# Mutating an antibody Fv against a Mannheimia Sel1 repeat protein

The starting design is an antibody Fv that sits across a largely helical surface of its target, a Sel1 repeat family protein from Mannheimia.

Target sequence: MKKLLFLLTFFFSAQAIAFDPIEDGFARAAKALQKNNLKQAAEIWFPLAERGHAGSQIHFYYVITQDLEFAKSNPKVIPLLKKSAKYNEWEQVLLWKIYTEQQEFEKADYWLKKLAKTKEEAEQLFQKEKADAKTVLDDFMKLYR

Starting design: VH: QVQLQESGPGLVKPSETLSLTCTVSGFSISFDYLHWVRQAPGKGLEWLGVIYKDKNTDYNTPFTSRLTISVDTSKNQFSLKLSSVTAADTAVYYCARLRFLFKMHWGQGTLVTVSS VL: EIVLTQSPDFQSVTPKEKVTITCRASQSDQARLHWYQQKPDQSPKLLIKHTFFLSSGIPSRFSGSGSGTDFTLTINSLEAEDAATYYCQQLRYYKFTFGQGTKLEIK

A model of the two together, with the target as the first chain:
């Protein structure tokens, strides 16, 4: 009886879903978004994004496009965005917006020119991507009722 | 709305150069990443290469010696040239446009048959 | 150089069943993986972007999951129109890699 229970417990434990810090972070971020707490969601995703988790990077970008305050107040955000901004349009548009908010207009123009011919066209792209990101975040929240 | 259309000869003789053009409408290609993908009959999708915004190219390894992708921004077109073709190059060829990591638009595809 | 390996290559399935298709990447690329559906004589159609997210207009019976090197496409209640070939696709610095495809047929 005791040996059989040990074998069953071992087998069940081997079949159990291991704790996943990424899934835990996503669940906590979803709950923050359900409470309209963009700052808390950004705070949860940012360290995961810094570790290079691409899903966390994308969700972090989605959150900070809704409100740039976290990006403006955290000096580690710009270095994160620059790591792949040569090719990554999300990082390019966010660098443009953040540098614009900082009144670093020469730096902002450098990134703007990678996105569009004119500032007006780039702003239209940003507003479209911001709206799309909002839809993704809304759908994401529904996964965690 | 973005639309892509492949054009070119549907029949190419062995050892000749396969040449296709993709015409893009609805948006300027100056800020796009532009791809060619093919699919041999009954086979999977095979990425051929990309031309970047800065006009640099990356080609899939088997094609590096035979493939040229180029762009003509004044015509809003980009092209594929595949030299020294054989029957193995018979496929449906797709052009595709990518922005923002996943905003992909595909052409309708055009069948190119390599036969004598 | 990333290789994407799908499983299974073929599956014959009964309508209303749950179907799971897996994709394994030879290197971790932190979840920039997409799923496409291709019906005969059609261009590929984006189903799932960034591992998790339904593309616009895709029915909710489709879902995606995964992390690291292991990724899954799930169809929770198969419909007849879901008979197609499914590809995973990974993007690294705008270079594409496709899985070899998984063909689903209706019994």
């Amino acid at each position: 009886m005791k040996k059989l229970l040990f074998l069953l417990t071992f087998f069940f434990s081997a079949q159990a879903i291991a704790f996943d810090p990424i899934e835990d972070g996503f669940a906590r971020a979803a709950k923050a978004l359900q409470k309209n707490n963009l700052k808390q969601a950004a705070e949860i995703w940012f360290p995961l994004a810094e570790r290079g988790h691409a899903g966390s990077q994308i969700h972090f970008y989605y959150v900070i496009t809704q409100d740039l305050e976290f990006a403006k107040s955290n000096p580690k955000v710009i270095p994160l965005l620059k790591k792949s901004a040569k090719y990554n349009e999300w990082e390019q548009v966010l660098l443009w917006k953040i540098y614009t908010e900082q009144q670093e207009f020469e730096k902002a123009d450098y990134w703007l020119k990678k996105l569009a011919k004119t500032k007006e066209e780039a702003e239209q792209l940003f507003q479209k991507e911001k709206a799309d990101a909002k839809t993704v975040l809304d759908d994401f929240m529904k996964l965690y009722r | 709305q973005v639309q892509l259309q492949e054009s070119g000869p549907g029949l190419v003789k062995p050892s000749e150069t396969l040449s296709l053009t993709c015409t893009v409408s609805g948006f300027s290609i100056s800020f796009d990443y532009l791809h060619w993908v093919r699919q041999a009959p009954g086979k999977g999708l095979e990425w051929l290469g990309v031309i970047y915004k800065d006009k640099n190219t990356d080609y899939n390894t088997p094609f590096t010696s035979r493939l040229t992708i180029s762009v003509d921004t004044s015509k809003n077109q980009f092209s594929l040239k595949l030299s020294s073709v054989t029957a193995a190059d018979t496929a449906v060829y797709y052009c595709a446009r990518l922005r923002f990591l996943f905003k992909m638009h595909w052409g309708q595809g055009t069948l190119v048959t390599v036969s004598s | 150089e990333i290789v994407l390996t799908q499983s299974p290559d073929f599956q014959s399935v009964t309508p209303k069943e749950k179907v799971t298709i897996t994709c394994r990447a030879s290197q971790s690329d932190q979840a920039r993986l997409h799923w496409y559906q291709q019906k005969p004589d059609q261009s590929p159609k984006l189903l799932i972007k960034h591992t998790f997210f339904l593309s616009s207009g895709i029915p909710s019976r489709f879902s995606g999951s995964g992390s690291g090197t292991d990724f899954t496409l799930t169809i929770n209640s198969l419909e007849a129109e879901d008979a197609a070939t499914y590809y995973c696709q990974q993007l690294r610095y705008y270079k594409f890699t496709f899985g070899q495809g998984t063909k689903l047929e209706i019994k």

Binder residues carry HC (heavy chain) or LC (light chain), and unprefixed residues belong to the target. Numbering runs sequentially along each chain and follows no antibody scheme.

The heavy chain gathers around target E89, which forms salt bridges with HC K53 and HC R99. HC F100 and HC L101 lie against W90, HC K103 pairs with E129 and D132, and HC F31 covers K114 through K117. On the light chain, LC R32 meets A54, LC H50 meets I58, LC Y94 reaches Y87, and LC F53 rests on H59, V136 and F140.

All structures and binding outcomes here are computational estimates, and none has been measured. Each mutant is made from, and compared with, the template: the best design so far.

## 1. HC R99E

What happens when this CDR-H3 arginine becomes glutamate?

Result: HC R99E is predicted to bind far worse. The arginine forms a salt bridge with E89 and a hydrogen bond to the backbone of L115, whereas the mutant cannot be placed reliably on the target. Glutamate can supply neither interaction and probably repels E89. The starting design remains the template.

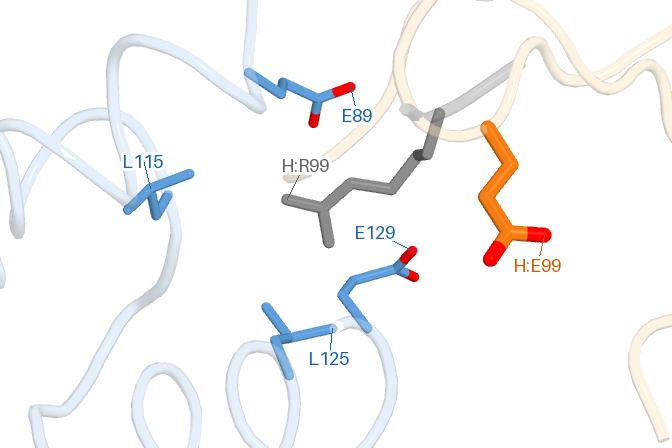
HC R99E overlaid on the template's pose, with the old side chain gray, the new one orange, and target E89, L115, L125 and E129 blue. Throughout, dashed lines are the polar contacts of just the one model drawn; the text follows the consensus of the predictions, so the two can differ.

## 2. HC F31K

How does lysine compare with phenylalanine at this CDR-H1 position?

Result: HC F31K is a much poorer predicted binder and is dropped. The ring lies along K114, L115, A116 and K117, and with lysine no trustworthy complex emerges. The likely cost is losing a nonpolar cover while bringing positive charge near two target lysines.

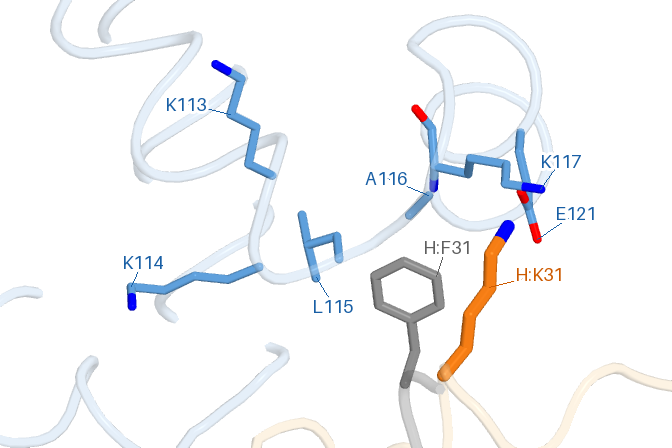
HC F31K overlaid on the template's pose, beside target K113 through K117 and E121.

## 3. HC F100R

What does arginine do in place of this CDR-H3 phenylalanine?

Result: HC F100R is predicted to be very harmful. The phenylalanine nestles against E89, W90 and E129, and its backbone hydrogen-bonds to E89. The mutant's position on the target is uncertain. Despite the neighboring acids, this spot seems to need nonpolar packing more than another charge, and phenylalanine stays.

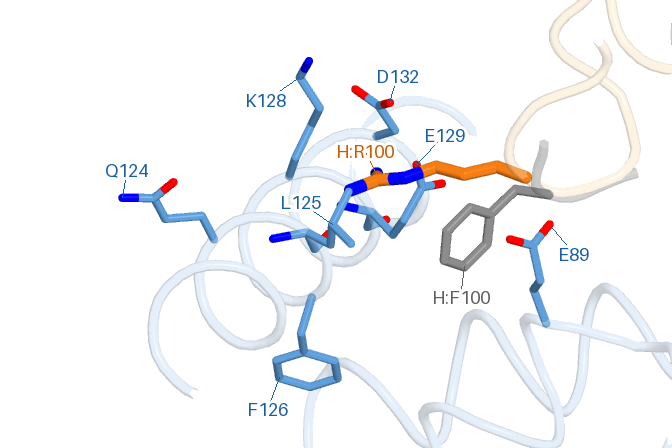
HC F100R overlaid on the template's pose, among target residues including E89, L125, E129 and D132.

## 4. LC F53Y

What follows from adding a hydroxyl to this CDR-L2 ring?

Result: LC F53Y is predicted to bind far better and becomes the template. Tyrosine keeps the contacts with H59, V136 and F140, adds a hydrogen bond to H59 and reaches D139, although LC H50 loses touch with I58. The gain plausibly comes from matching a mixed surface, with the ring on its nonpolar part and the hydroxyl at its polar edge.

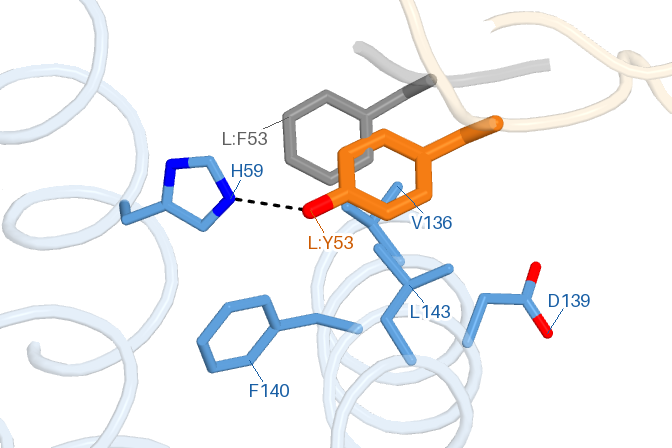
LC F53Y with target H59, V136, D139, F140 and L143.

## 5. LC D29T

How does threonine fare in place of this CDR-L1 aspartate?

Result: LC D29T is a far poorer predicted binder, so the template is unchanged. Aspartate only grazes A54, and threonine makes no lasting contact. Elsewhere, HC F31 loses K114, LC F52 loses L143 and LC Y53 loses D139. In exchange, HC L101 meets N88, LC H50 regains I58 and LC K49 forms a salt bridge with D132. These scattered changes suggest a shift in how the Fv sits, without clearly explaining the penalty.

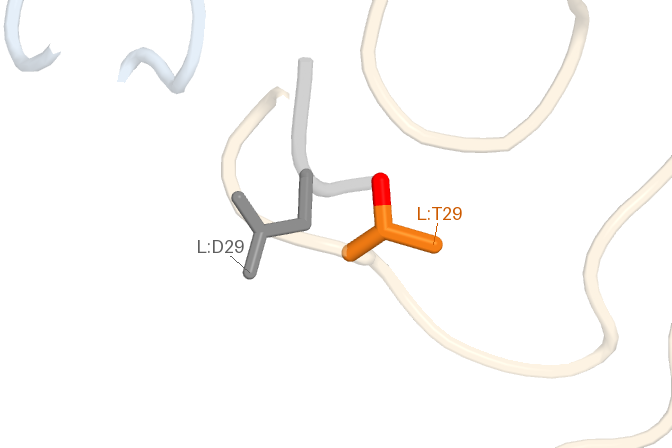
LC D29T, with the template overlaid on the mutant's pose and no target residue near enough to draw.

## 6. LC D29V

What about valine at the same position?

Result: LC D29V is also predicted to bind much worse. The faint contact with A54 fades, and LC H50 trades Y62 for I58, which hardly accounts for so large an effect. Threonine and valine are both uncharged and branched near the backbone, so aspartate's charge or its influence on loop shape may matter. It is retained.

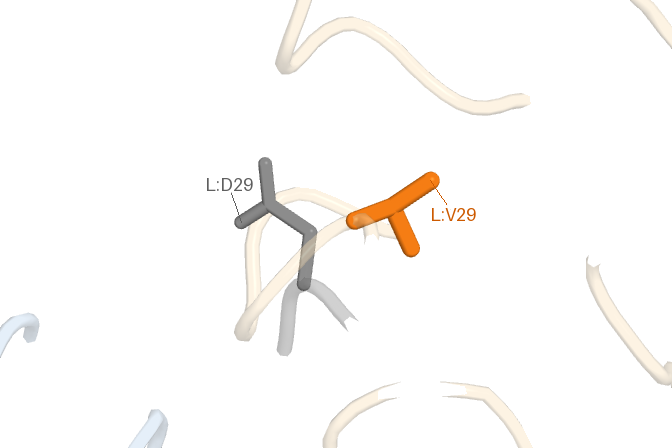
LC D29V, with the template overlaid on the mutant's pose and no target residue within drawing range.

## 7. LC H50L

What is the effect of exchanging this CDR-L2 histidine for leucine?

Result: LC H50L is predicted to be helpful and joins LC F53Y in the template. Histidine both touches Y62 and hydrogen-bonds to it, while leucine keeps only the packing. A nonpolar side chain may suit this aromatic neighbor better, since a hydrogen bond does not always repay the cost of taking a polar group out of water.

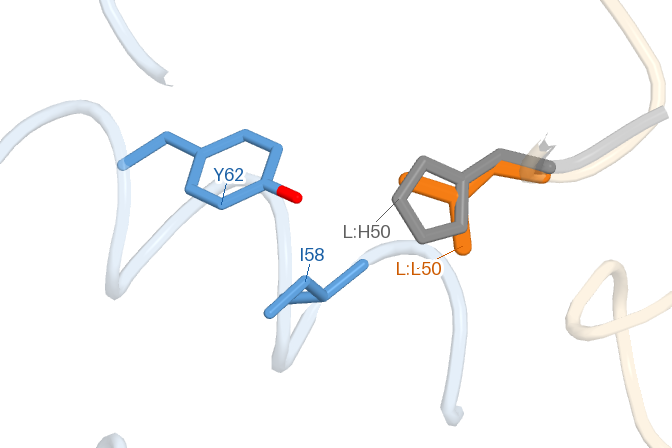
LC H50L with target I58 and Y62.

## 8. HC F100M

How does methionine compare with phenylalanine here in CDR-H3?

Result: HC F100M is predicted to bind worse and is set aside. Methionine preserves the backbone hydrogen bond to E89 and the packing against E89, W90, L125 and E129. It even adds V93, while LC Q30 gains a hydrogen bond to the backbone of A54, so the contacts alone do not explain the loss. A rigid, flat ring may fill this space better than flexible methionine or charged arginine.

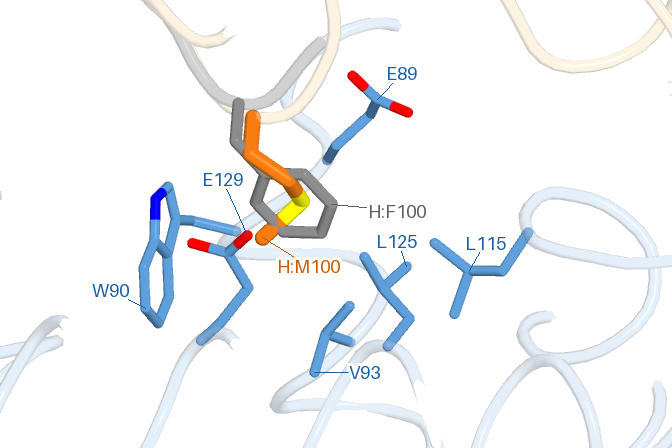
HC F100M with target E89, W90, V93, L115, L125 and E129.

## 9. LC R32F/Y94S

What happens when CDR-L1 takes a phenylalanine and CDR-L3 a serine together?

Result: LC R32F/Y94S is a better predicted binder, and both mutations enter the template. At LC 32, phenylalanine keeps the contact with A54 and replaces arginine's hydrogen bond to Q57 with packing against I58. At LC 94, tyrosine lies against Y87 and hydrogen-bonds to its backbone, while serine merely brushes it.

The heavy chain adjusts too. HC Y33 moves its hydrogen bond from the backbone of Y87 to that of K86 and gains another to Q92. HC Y52 meets K86, and HC D54 loses a hydrogen bond to Y87. Either nonpolar packing on I58 or extra room near Y87 could help, but neither mutation is tested alone.

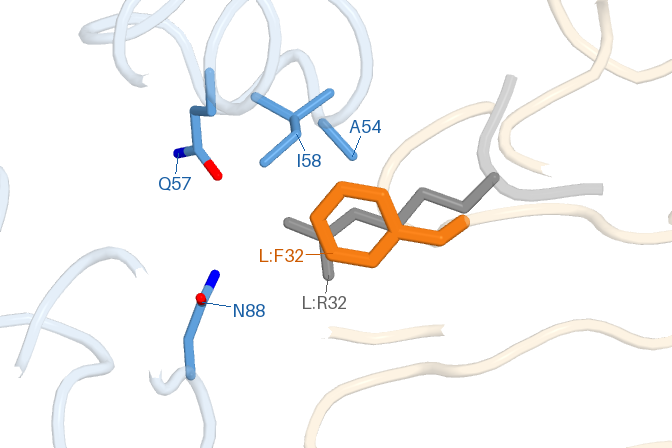
LC R32F with target A54, Q57, I58 and N88.

## 10. HC R99H

What does histidine do in place of the CDR-H3 arginine?

Result: HC R99H is predicted to be very harmful, and arginine stays. The template's links to E89 and the backbone of L115 give way to a complex too uncertain to interpret. Histidine is shorter and mostly neutral, so this mutant and HC R99E together suggest a need for reach and positive charge.

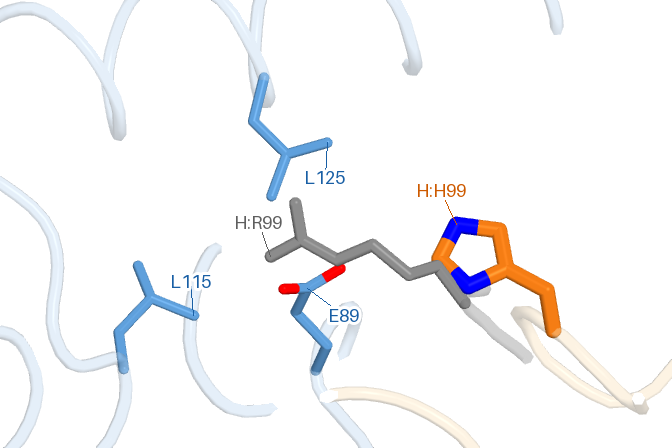
HC R99H with target E89, L115 and L125.

## 11. LC F32H

How does a more polar ring fare at this CDR-L1 position?

Result: LC F32H is predicted to be harmless, with no clear gain, so the template keeps phenylalanine. Both rings rest against A54 and I58. A flat side chain covering this patch may count for more than strong hydrophobicity.

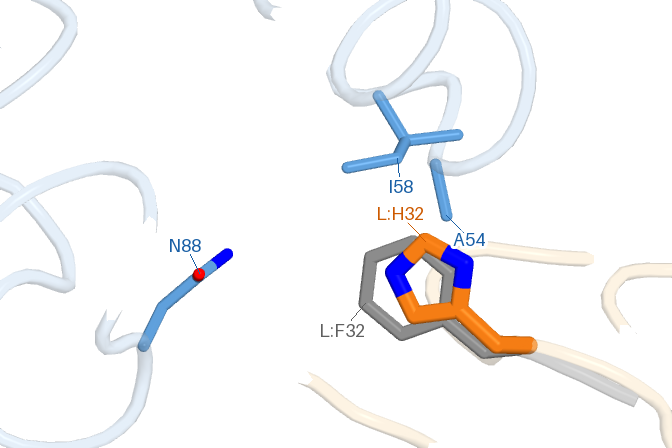
LC F32H with target A54, I58 and N88.

## 12. LC Y53T

What if this CDR-L2 tyrosine becomes threonine?

Result: LC Y53T is predicted to bind far worse and is not kept. Tyrosine hydrogen-bonds to H59 and spans H59, V136, D139 and F140, while threonine holds none of them consistently. HC Y52 also loses K86, and LC F32 loses I58. A hydroxyl apparently helps here only when a ring carries it out to the target.

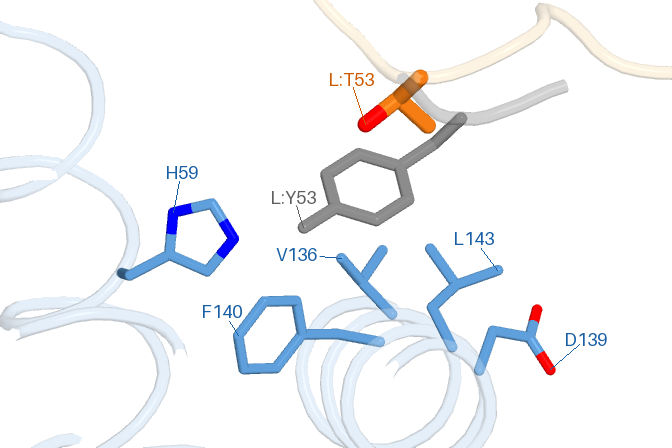
LC Y53T with target H59, V136, D139, F140 and L143.

## 13. HC K103T

What comes of replacing this CDR-H3 lysine with threonine?

Result: HC K103T is a much poorer predicted binder, leaving the template as it is. Lysine lies against E129 and forms salt bridges with E129 and D132, despite the like charge of nearby K128. The mutant has no dependable placement. Pairing with the acids probably outweighs any repulsion from K128.

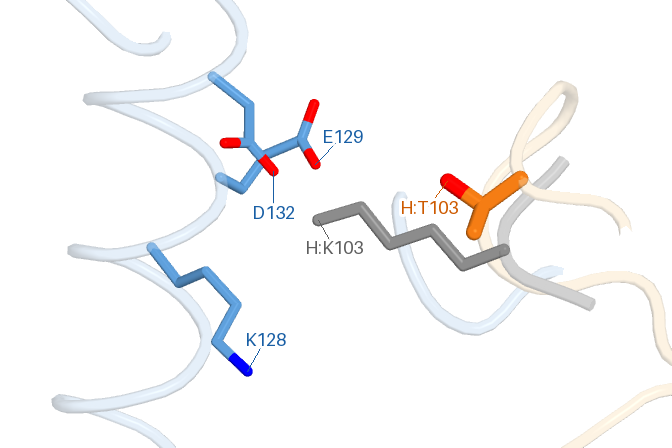
HC K103T with target K128, E129 and D132.

## 14. HC K103Q

How does the longer glutamine fare there?

Result: HC K103Q is likewise predicted to be very harmful, and lysine stays. Again no reliable arrangement replaces the one bridging E129 and D132. Glutamine offers much of lysine's length and can form hydrogen bonds, which points to positive charge as the missing feature.

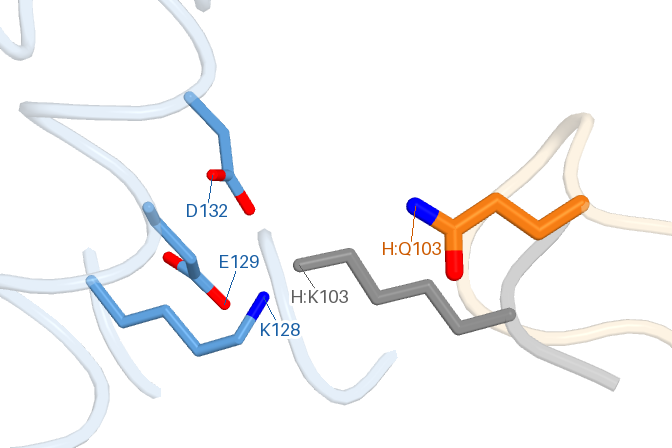
HC K103Q with target K128, E129 and D132.

## 15. HC F31L

What happens with leucine in place of this CDR-H1 phenylalanine?

Result: HC F31L is predicted to bind about as well as the template, which is retained. Leucine keeps L115 and A116 but gives up K114 and K117. Set beside HC F31K, this suggests that covering the nonpolar middle of the stretch matters most, and that a ring is optional.

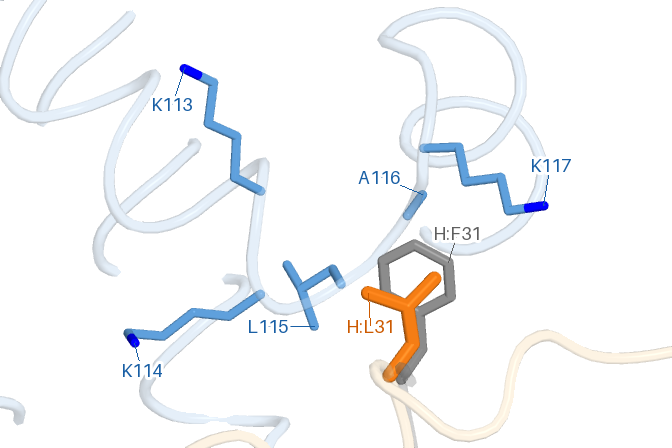
HC F31L with target K113, K114, L115, A116 and K117.

## Which design ranks highest?

The best design carries LC R32F/H50L/F53Y/Y94S with an unchanged heavy chain, and it is predicted to bind far better than the start.

Final design: VH: QVQLQESGPGLVKPSETLSLTCTVSGFSISFDYLHWVRQAPGKGLEWLGVIYKDKNTDYNTPFTSRLTISVDTSKNQFSLKLSSVTAADTAVYYCARLRFLFKMHWGQGTLVTVSS VL: EIVLTQSPDFQSVTPKEKVTITCRASQSDQAFLHWYQQKPDQSPKLLIKLTFYLSSGIPSRFSGSGSGTDFTLTINSLEAEDAATYYCQQLRYSKFTFGQGTKLEIK

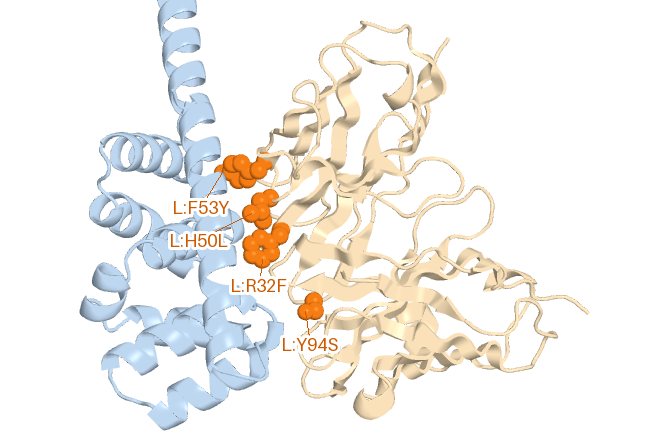
The whole final complex, with the target pale blue, the binder pale orange and the side chains that differ from the start as orange spheres.

## What does this target want from a binder?

On the heavy chain, the predictions favor long, positive side chains facing the target's acids: HC R99 for E89, and HC K103 for E129 and D132. Between them, HC 100 does best as phenylalanine against W90 and L125. HC 31 suits a nonpolar residue, either phenylalanine or leucine, over L115 and A116.

On the light chain, they favor tyrosine at LC 53 for H59 and the patch around F140, and leucine at LC 50 against I58 and Y62. A ring at LC 32 over A54 and I58 is favored in combination with serine at LC 94. Aspartate is preferred at LC 29, which in the final model touches H53 and shares a backbone hydrogen bond with A54.

The predictions argue against removing the positive charge at HC 99 or HC 103, putting one at HC 31 or HC 100, shrinking LC 53, or placing threonine or valine at LC 29.